Designing a minibinder for an FAD/FMN-containing dehydrogenase

The surface this binder covers is made of short helices and loops on an FAD/FMN-containing dehydrogenase from Chromatiaceae, and it mixes nonpolar side chains with charged ones. The binder has 64 residues and meets it with strands and loops. The structures and binding effects described here all come from computation, and none has been measured.

Target sequence, possibly one domain of the enzyme: MPSSFTLLPLMLPALAGTAELQVGDTAPALSLNDQHDTARTTLSVSRFLLFSADKDGSNLADAVLEGQTGETMEQAGIAYVADISAMPAMVTKMFAMPKLRKRPYPVLLGRAAEDTMNLPRQAGQVTVIELNGESVASIAFMSDVSALRARLGLTA

Starting binder: MIKAVYYYEDYTRIDFEEDGKNYILEYPANYSDDSDEILYLYDEEDDTWYEFFGGSPPEPVETQ

Folding the sequences together gives this model.
């Protein structure tokens, strides 16, 4: 690393830290495999990043994204990240992955807790991160399927 | 590492170890990739049962 870049992190006081994502922050840049072991990135997401971190949130996201494909999600500017890191690898391999592979859209998988630890979460809800260019425009927690589909522009 | 498998009439139980932690997995005997049956996972380290569907993250069972 050039020495000048090494100094930049030290100039940001600990007050900024590695804390949870906030409105105004740089859009999250996650690089994760999807359920088909295809490498994906959130760098190209233009409108919304959806995130689930528990059973009820995952079920809500599945209902919201029903009928979508990778193509329609890309056209809508949407990506979906699921934190499955609490699941032992045996359970993931035997039970989770076969069902995830049936989803006709990419599900970006957080397999280690560190993969998604900076993403905000609330129990039983989907985290909805709205993007404006390379910045976070808003963060919401939603559990109403119809309202979230409407917000995403997914009316059919 | 699978430590034991128990086949019961209504469900299967698997005792296994992973990363130094002991787990118990229970799932319906008729479970398939197409079913929406709930699975149960016991984590010995935190003494907690979790429930999940096969494509979703585990969630603690609501008990006293």
């Amino acid at each position: 690393m050039p020495s000048s870049f090494t100094l930049l992190p030290l100039m940001l006081p600990a007050l900024a830290g590695t804390a949870e994502l906030q409105v105004g922050d740089t859009a999250p840049a996650l690089s994760l495999n999807d359920q088909h072991d295809t490498a994906r990135t959130t760098l190209s997401v233009s409108r919304f990043l959806l995130f689930s971190a528990d059973k009820d949130g995952s079920n809500l996201a599945d209902a919201v994204l029903e009928g979508q494909t990778g193509e329609t999600m890309e056209q809508a500017g949407i990506a979906y990240v699921a934190d499955i890191s609490a699941m032992p690898a045996m359970v993931t391999k035997m039970f989770a992955m076969p069902k995830l592979r049936k989803r006709p859209y990419p599900v970006l998988l957080g397999r280690a807790a560190e993969d998604t630890m900076n993403l905000p979460r609330q129990a039983g809800q989907v985290t909805v991160i709205e993007l404006n260019g390379e910045s976070v425009a808003s963060i919401a927690f939603m559990s109403d399927v119809s309202a979230l589909r409407a917000r995403l522009g997914l009316t059919a | 590492m699978i430590k034991a498998v128990y086949y019961y009439e209504d469900y299967t139980r698997i005792d296994f170890e992973e990363d130094g932690k002991n787990y118990i997995l229970e799932y319906p005997a008729n479970y398939s990739d197409d079913s929406d049956e709930i699975l149960y996972l016991y984590d010995e380290e935190d003494d907690t049962w979790y429930e999940f569907f096969g494509g979703s993250p585990p969630e603690p069972v609501e008990t006293q």

Each design is made from, and compared with, the parent sequence, meaning the best binder so far.

Design 1. Is binding impaired by changing the binder's Glu18 to Asn? Prediction: Yes, impaired. From the second strand, Glu18 lies against the target's Pro88 and Ala89 and hydrogen-bonds to the backbone of Ala89 and Met90, where a helix begins. The Asn variant cannot be placed reliably on the target. Exposed backbone amides at the start of a helix suit an acidic partner, and the shorter, neutral Asn probably serves them poorly.

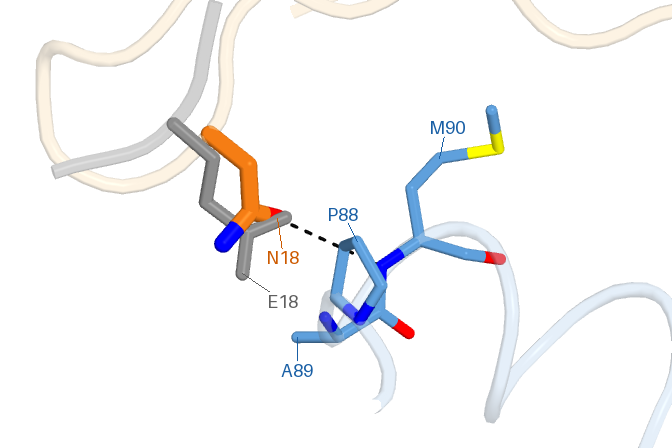
Glu18 to Asn near the target's Pro88, Ala89 and Met90, with the old side chain gray, the new one orange and target residues blue. In every panel, a dashed line is a polar contact in that particular model; some don't hold up in repeat predictions, and the text doesn't count them.

Design 2. Can you tell me whether Tyr23 to Trp, together with Ser32 to Ala, improves or worsens binding? Prediction: Neither; it looks neutral. Either ring at strand position 23 rests on the target's Pro88. Loop residue Ser32 only grazes the target's Lys99, and Ala makes no lasting contact. The binder's Asp34 also loses its salt bridge to Lys102. The parent sequence stays.

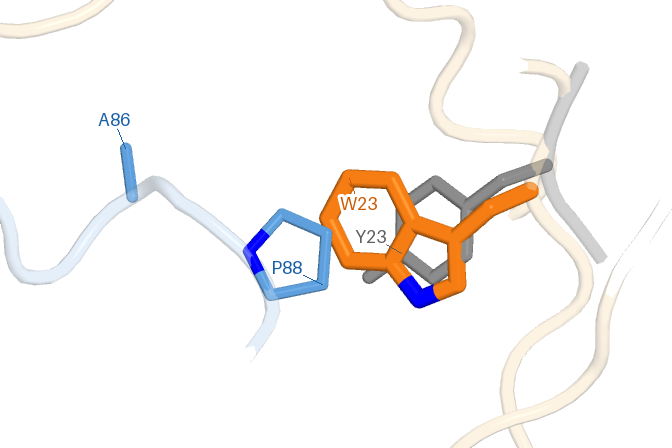
Tyr23 to Trp, with the target's Ala86 and Pro88.

Design 3. What are Glu18 to Arg and Leu41 to Ile likely to do to binding? Prediction: Likely diminish it greatly. In the parent sequence, both Glu18 and the fourth-strand Leu41 touch the target's Pro88; the variant has no dependable bound structure. Arg brings positive charge to a helix end that prefers negative, a plausible cause, although Ile may share the blame.

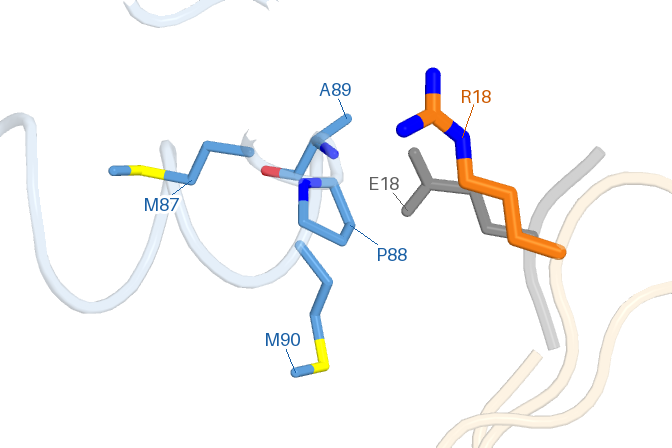
Glu18 to Arg, overlaid on the earlier design's bound position, with target residues Met87 to Met90.

Design 4. Would you expect Ile38 to Asp and Gly55 to Asp to loosen this binder's hold? Prediction: No, they tighten it. Both sit in binder loops. Ile38 has no regular partner, whereas Asp38 forms a salt bridge with the target's Lys55. Gly55 only brushes the surface, whereas Asp55 nestles against Ala96, Lys99 and Leu100 and pairs with Arg103, despite the like charge of the target's Asp62 nearby. Matching basic residues probably helps, though neither substitution is tested alone. Both enter the parent sequence.

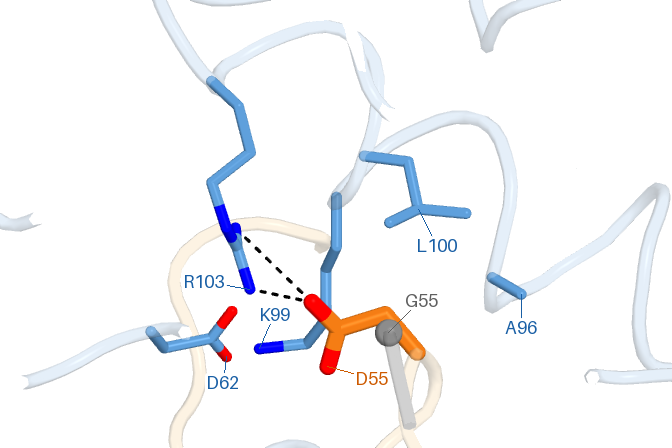
Gly55 to Asp among the target's Asp62, Ala96, Lys99, Leu100 and Arg103.

Design 5. Does the Tyr27 to Phe variant still hold onto the target as well as before? Prediction: Yes, about as well. This third-strand ring leans on the target's Phe95 with or without its hydroxyl, which suggests that the ring supplies the useful contact. The binder's Glu51 loses its salt bridge to the target's Lys55 at no evident cost. Tyr27 is retained.

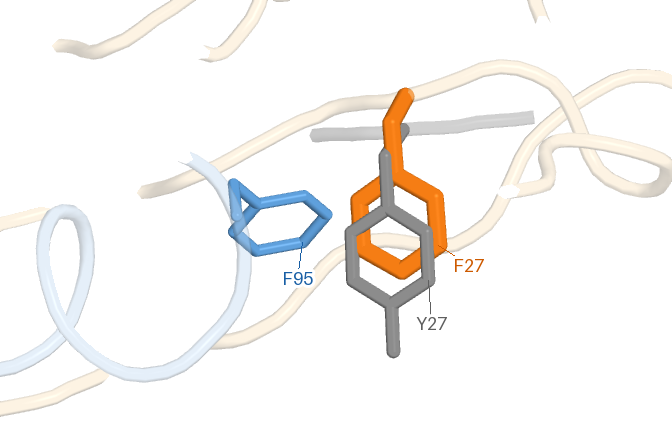
Tyr27 to Phe beside the target's Phe95.

Design 6. What's the binding verdict on Glu18 to Tyr? Prediction: Unfavorable, with much weaker binding. No trustworthy complex emerges. A bulky, neutral ring seems unable to reproduce the bonds from Glu18 to the backbone of the target's Ala89 and Met90, and here no second substitution clouds the comparison.

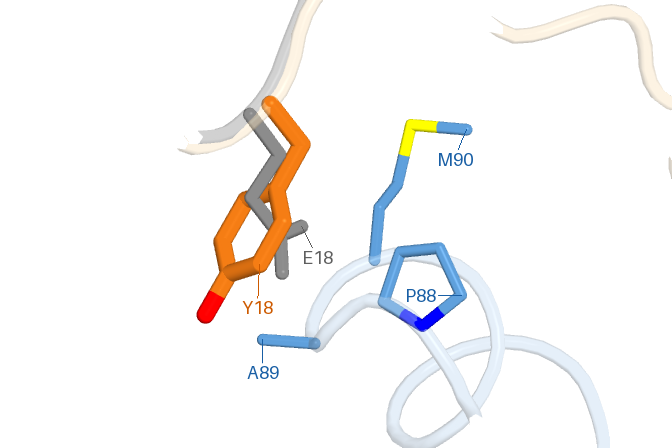
Glu18 to Tyr, with the target's Pro88, Ala89 and Met90.

Design 7. Is binding impaired by Ser35 to Asp with Ser56 to Gln? Prediction: No, it's preserved. Loop position 35 bonds to the target's Lys99 through its own backbone, which either residue can do. Gln56 keeps the contact Ser makes with the target's Lys55 and adds a hydrogen bond to Asn59, while the binder's Asp33 loses a salt bridge to Lys102. Gains and losses may cancel, and neither substitution is adopted.

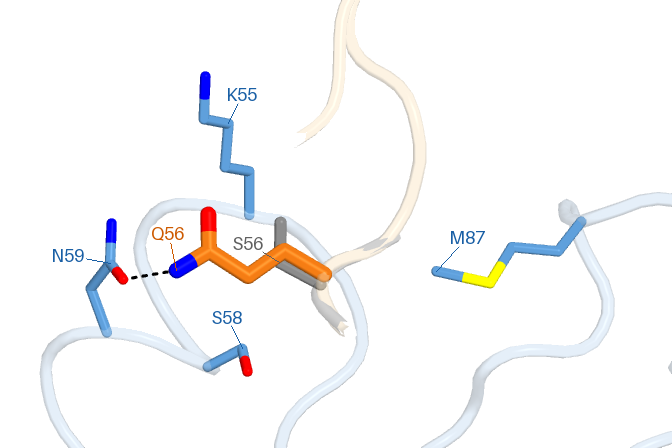
Ser56 to Gln near the target's Lys55, Ser58, Asn59 and Met87.

Design 8. Do Ile14 to Met and Leu41 to Ala improve or worsen binding? Prediction: They worsen it severely. In the parent sequence, strand residue Ile14 skims the target's Met90 and Met94, and Leu41 sits against Pro88. The variant's placement is uncertain. Ala may leave a hollow in the binder's nonpolar face, but its effect cannot be separated from that of Met14.

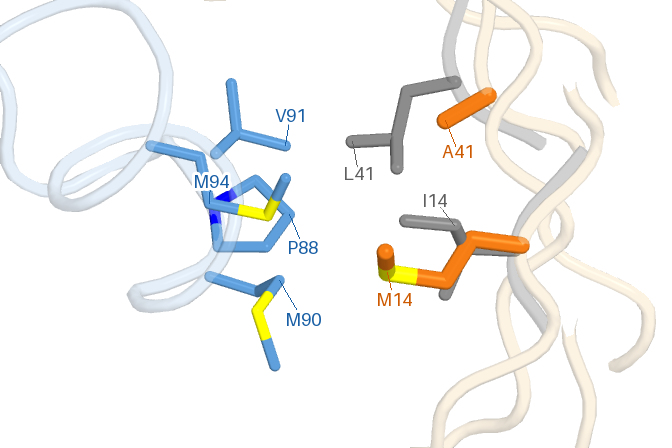
Ile14 to Met and Leu41 to Ala, with the target's Pro88, Met90, Val91 and Met94.

Design 9. What are Asp43 to Tyr, Phe53 to Asn and Glu59 to Asp likely to do to binding? Prediction: Likely enhance it. On the fourth strand, Tyr43 reaches the backbone of the target's Ala86 with a hydrogen bond, where Asp has no stable contact. Loop position 53 trades contact with the target's Lys55 for hydrogen bonds to Asn59 and, through its own backbone, Lys99. Asp59 in the binder keeps a bond to the backbone of Lys55, drops the one to Asp56, and remains near the like charges of the target's Asp54 and Asp56. The new hydrogen bonds may explain the gain, and all three substitutions are carried forward.

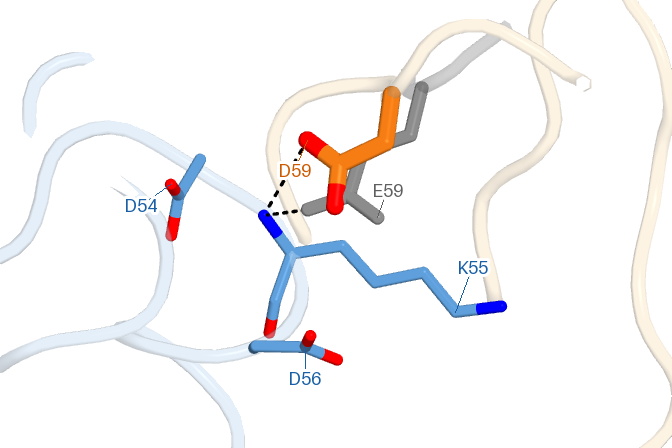
Glu59 to Asp beside the target's Asp54, Lys55 and Asp56.

Design 10. Would you expect Glu18 to His, Leu25 to Lys and Asp33 to Val to loosen the hold? Prediction: Yes, it loosens sharply, and no credible binding arrangement is found. His removes the acid at the target's helix start, Lys puts charge where strand residue Leu25 meets the target's Phe95, and Val replaces a loop acid lying lightly against Pro98, Lys99 and Lys102. Any of them could contribute.

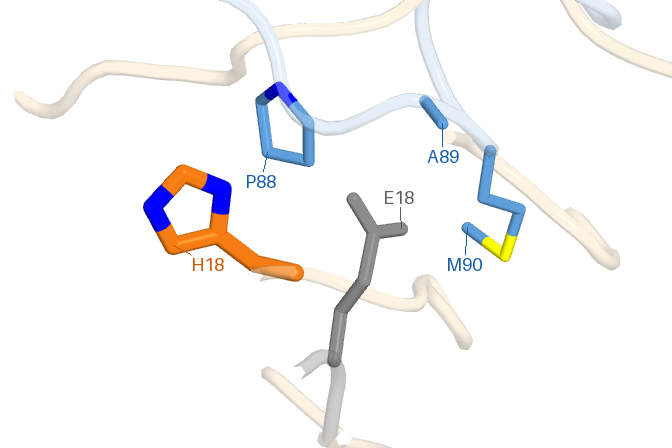
Glu18 to His, overlaid on the earlier design's bound position, with the target's Pro88, Ala89 and Met90.

Design 11. Does a variant with Tyr31 to Met, Asn53 to His and Asp55 to Phe hold on as well as before? Prediction: No, it holds on less well. Met31, like Tyr, touches the target's Phe95. His53 lies against the target's Lys55 but gives up the bonds to Asn59 and Lys99. Phe55 finds nonpolar neighbors, including Ala82, Ile84 and Leu100, but forfeits the Arg103 salt bridge, and the binder's Gly54 loses its backbone bond to Ala96. The added nonpolar contact apparently does not repay these polar losses.

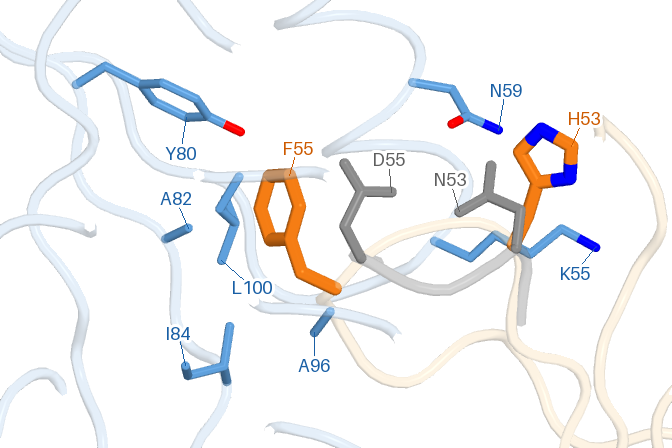
Asp55 to Phe and Asn53 to His, with target residues including Lys55, Asn59, Ile84, Ala96 and Leu100.

Design 12. What's the binding verdict on Glu18 to Gln plus Asp34 to Gln? Prediction: Unfavorable, with weaker binding. Gln18 has the reach of Glu and keeps its contacts, including the bonds to the backbone of the target's Ala89 and Met90. In the loop, Gln34 only brushes Lys102, the salt-bridge partner of Asp34. Losing negative charge is the likely cost, at either position or both.

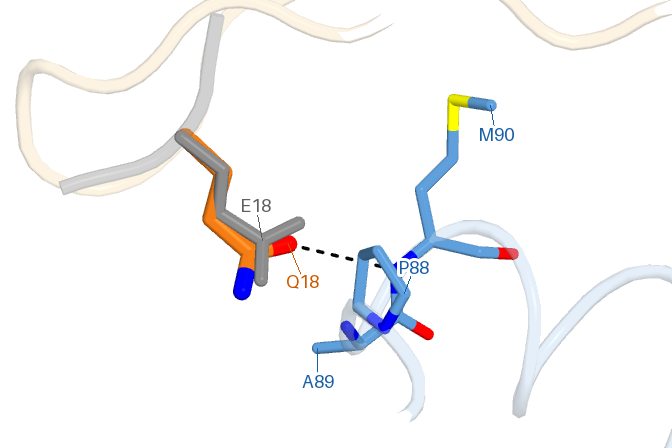
Glu18 to Gln, with the target's Pro88, Ala89 and Met90.

Design 13. Is binding impaired by Phe16 to Trp, Glu18 to Tyr and Ser56 to Leu? Prediction: Yes, badly impaired. The binder shifts on the target. Trp16 keeps Pro88 and Val91 and bonds to the backbone of Ala86, but leaves Met90. Tyr18 moves from the helix start to Ser85 and Ala86, and Leu56 settles against Ala86 and Met87. The binder's links to Lys99 through Ser35 and to Lys102 through Asp34 break. Tyr18 alone is very damaging in design 6, so the other two are hard to judge.

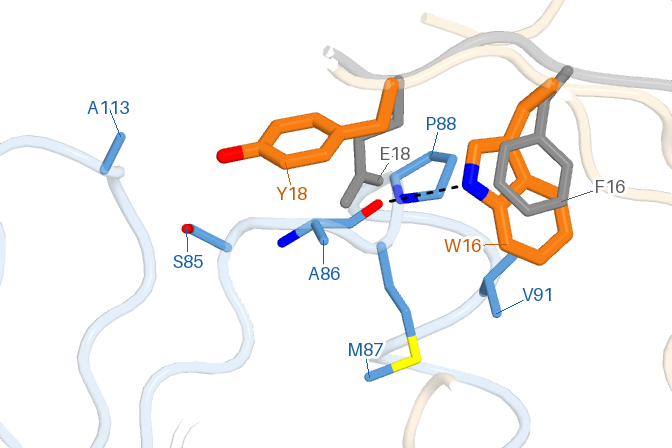
Phe16 to Trp and Glu18 to Tyr, with the old binder overlaid on the new arrangement and target residues including Ser85, Ala86, Pro88 and Val91.

Design 14. Can you tell me whether Lys3 to Leu with Pro57 to Asn improves or worsens binding? Prediction: The pair improves it. Position 3, on the first strand, stays clear of the target either way. Loop residue Pro57 rests against the target's Ala53 and Asp54. Asn57 keeps its backbone bond to Lys55 and adds hydrogen bonds to the backbone of Ala53, Asp83, Ser85 and Ala86. An amide can donate and accept bonds that a proline ring cannot, making Asn the likelier contributor, though it is not tested alone. Both join the parent sequence.

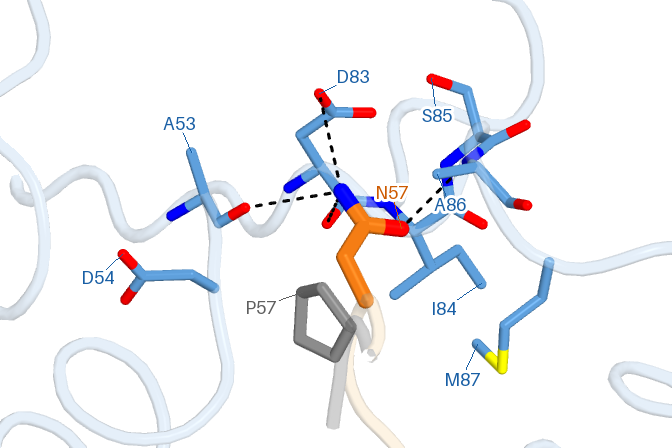
Pro57 to Asn among the target's Ala53, Asp54 and residues Asp83 to Met87.

Design 15. What's Asp47 to Asn likely to do to binding? Prediction: Likely enhance it. Neither side chain at this fifth-strand position makes a sustained contact with the target, so the contacts do not explain the gain. Asn47 is carried forward.

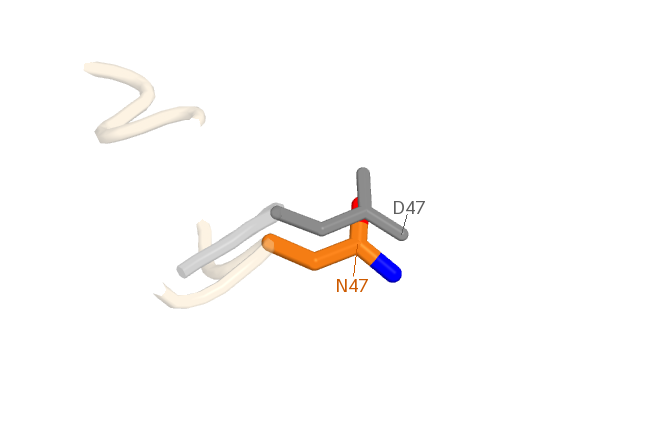
Asp47 to Asn, with no target residue near enough to be drawn.

Design 16. Would you expect Asp34 to Glu to loosen the hold? Prediction: No, the hold is essentially unchanged. Both acids form a salt bridge with the target's Lys102. Taken with design 12, this suggests that charge matters more than length at this loop position. The parent sequence keeps Asp34.

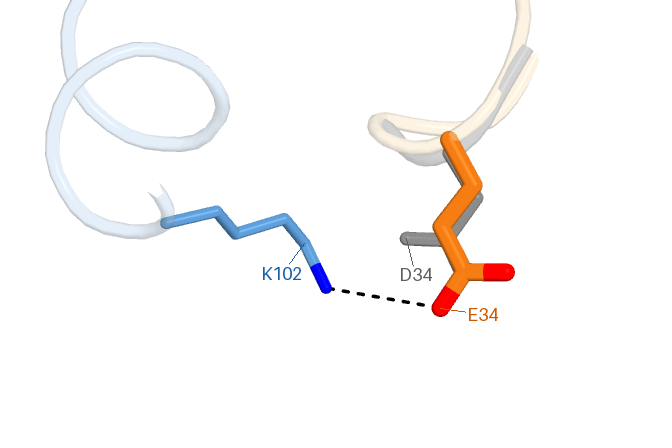
Asp34 to Glu beside the target's Lys102.

Design 17. Does the Phe16 to Thr variant still hold on as well as before? Prediction: No, it holds on far less well. From the second strand, Phe16 covers the target's Pro88, Met90 and Val91, while Thr only just reaches Met90. The binder's Asp55 also loses contact with Ala96. A small, polar side chain seems unable to cover this nonpolar patch.

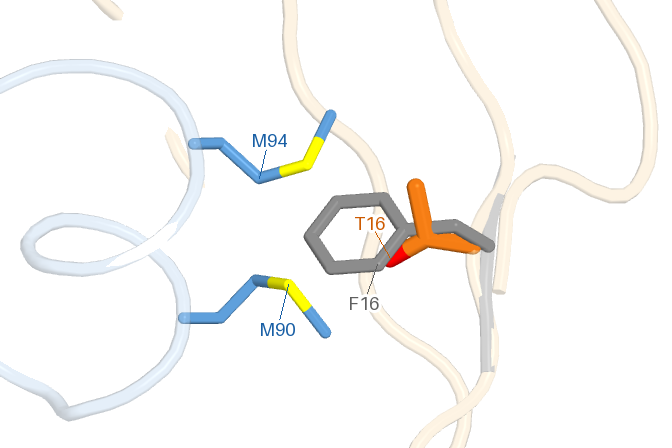
Phe16 to Thr, with the old binder overlaid on the new arrangement, near the target's Met90 and Met94.

Design 18. What's the binding verdict on Tyr23 to Trp by itself? Prediction: Unfavorable, with weaker binding. Trp still meets the target's Pro88, and the binder's Pro58 gains contact with Ala86 and Met87. However, Tyr43 loses its bond to the target's Ala86, and Asn57 its backbone bond to Lys55. Neither Tyr43 nor Asn57 is present in design 2, where Trp is tolerated alongside Ala32, so the larger ring may be disturbing interactions acquired since then.

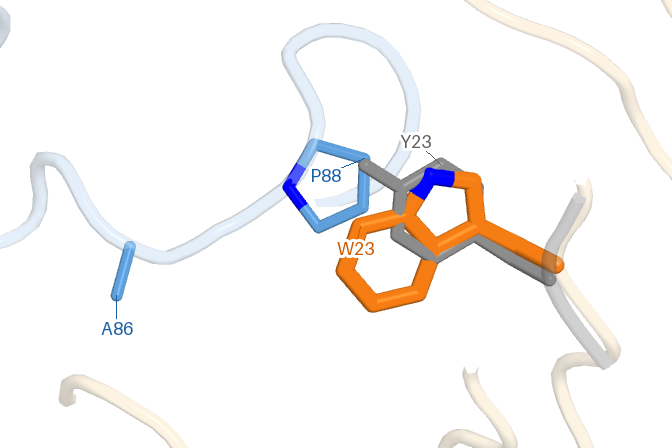
Tyr23 to Trp, with the target's Ala86 and Pro88.

The best binder overall is design 15, which has a confidently modelled interface and is predicted to bind far better than the start. It carries Lys3 to Leu, Ile38 to Asp, Asp43 to Tyr, Asp47 to Asn, Phe53 to Asn, Gly55 to Asp, Pro57 to Asn and Glu59 to Asp.

Final binder: MILAVYYYEDYTRIDFEEDGKNYILEYPANYSDDSDEDLYLYYEEDNTWYEFNGDSNPDPVETQ

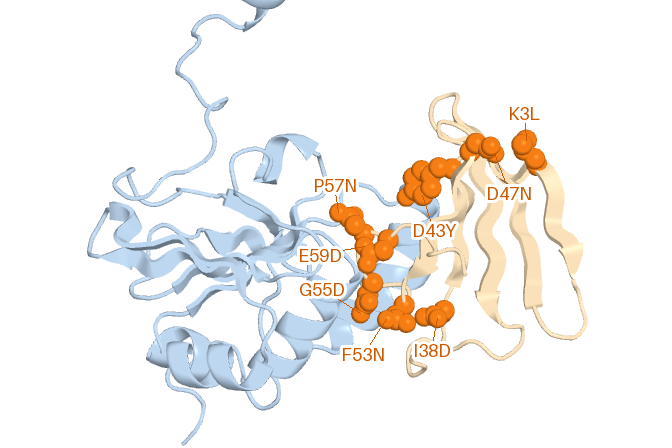
The final complex, with the target pale blue, the binder pale orange and side chains that differ from the start as orange spheres.

For this target, the predictions favor a nonpolar binder face anchored by Glu18 and Phe16. Position 18 does best with an acid long enough to reach the backbone of the target's Ala89 and Met90, and position 16 with a phenyl ring over Pro88, Met90 and Val91. The binder's Tyr23 and Leu41 complete that patch, while Leu25, Leu39, Tyr31 and either Tyr or Phe at 27 meet the target's Phe95.

Around this face, the predictions favor acids opposite the target's basic residues: Asp or Glu at 34 for Lys102, Asp38 for Lys55 and Asp55 for Arg103. They also favor hydrogen-bonding side chains in the binder's Tyr43, Asn53 and Asn57, although these, like Asp38 and Asp55, are only ever introduced alongside other substitutions. Asn47 is favored for reasons the contacts leave open. The predictions argue against replacing Glu18, shrinking Phe16 or enlarging Tyr23 in the final setting, and, less certainly, against altering Leu41 or trading the loops' polar bonds for nonpolar bulk.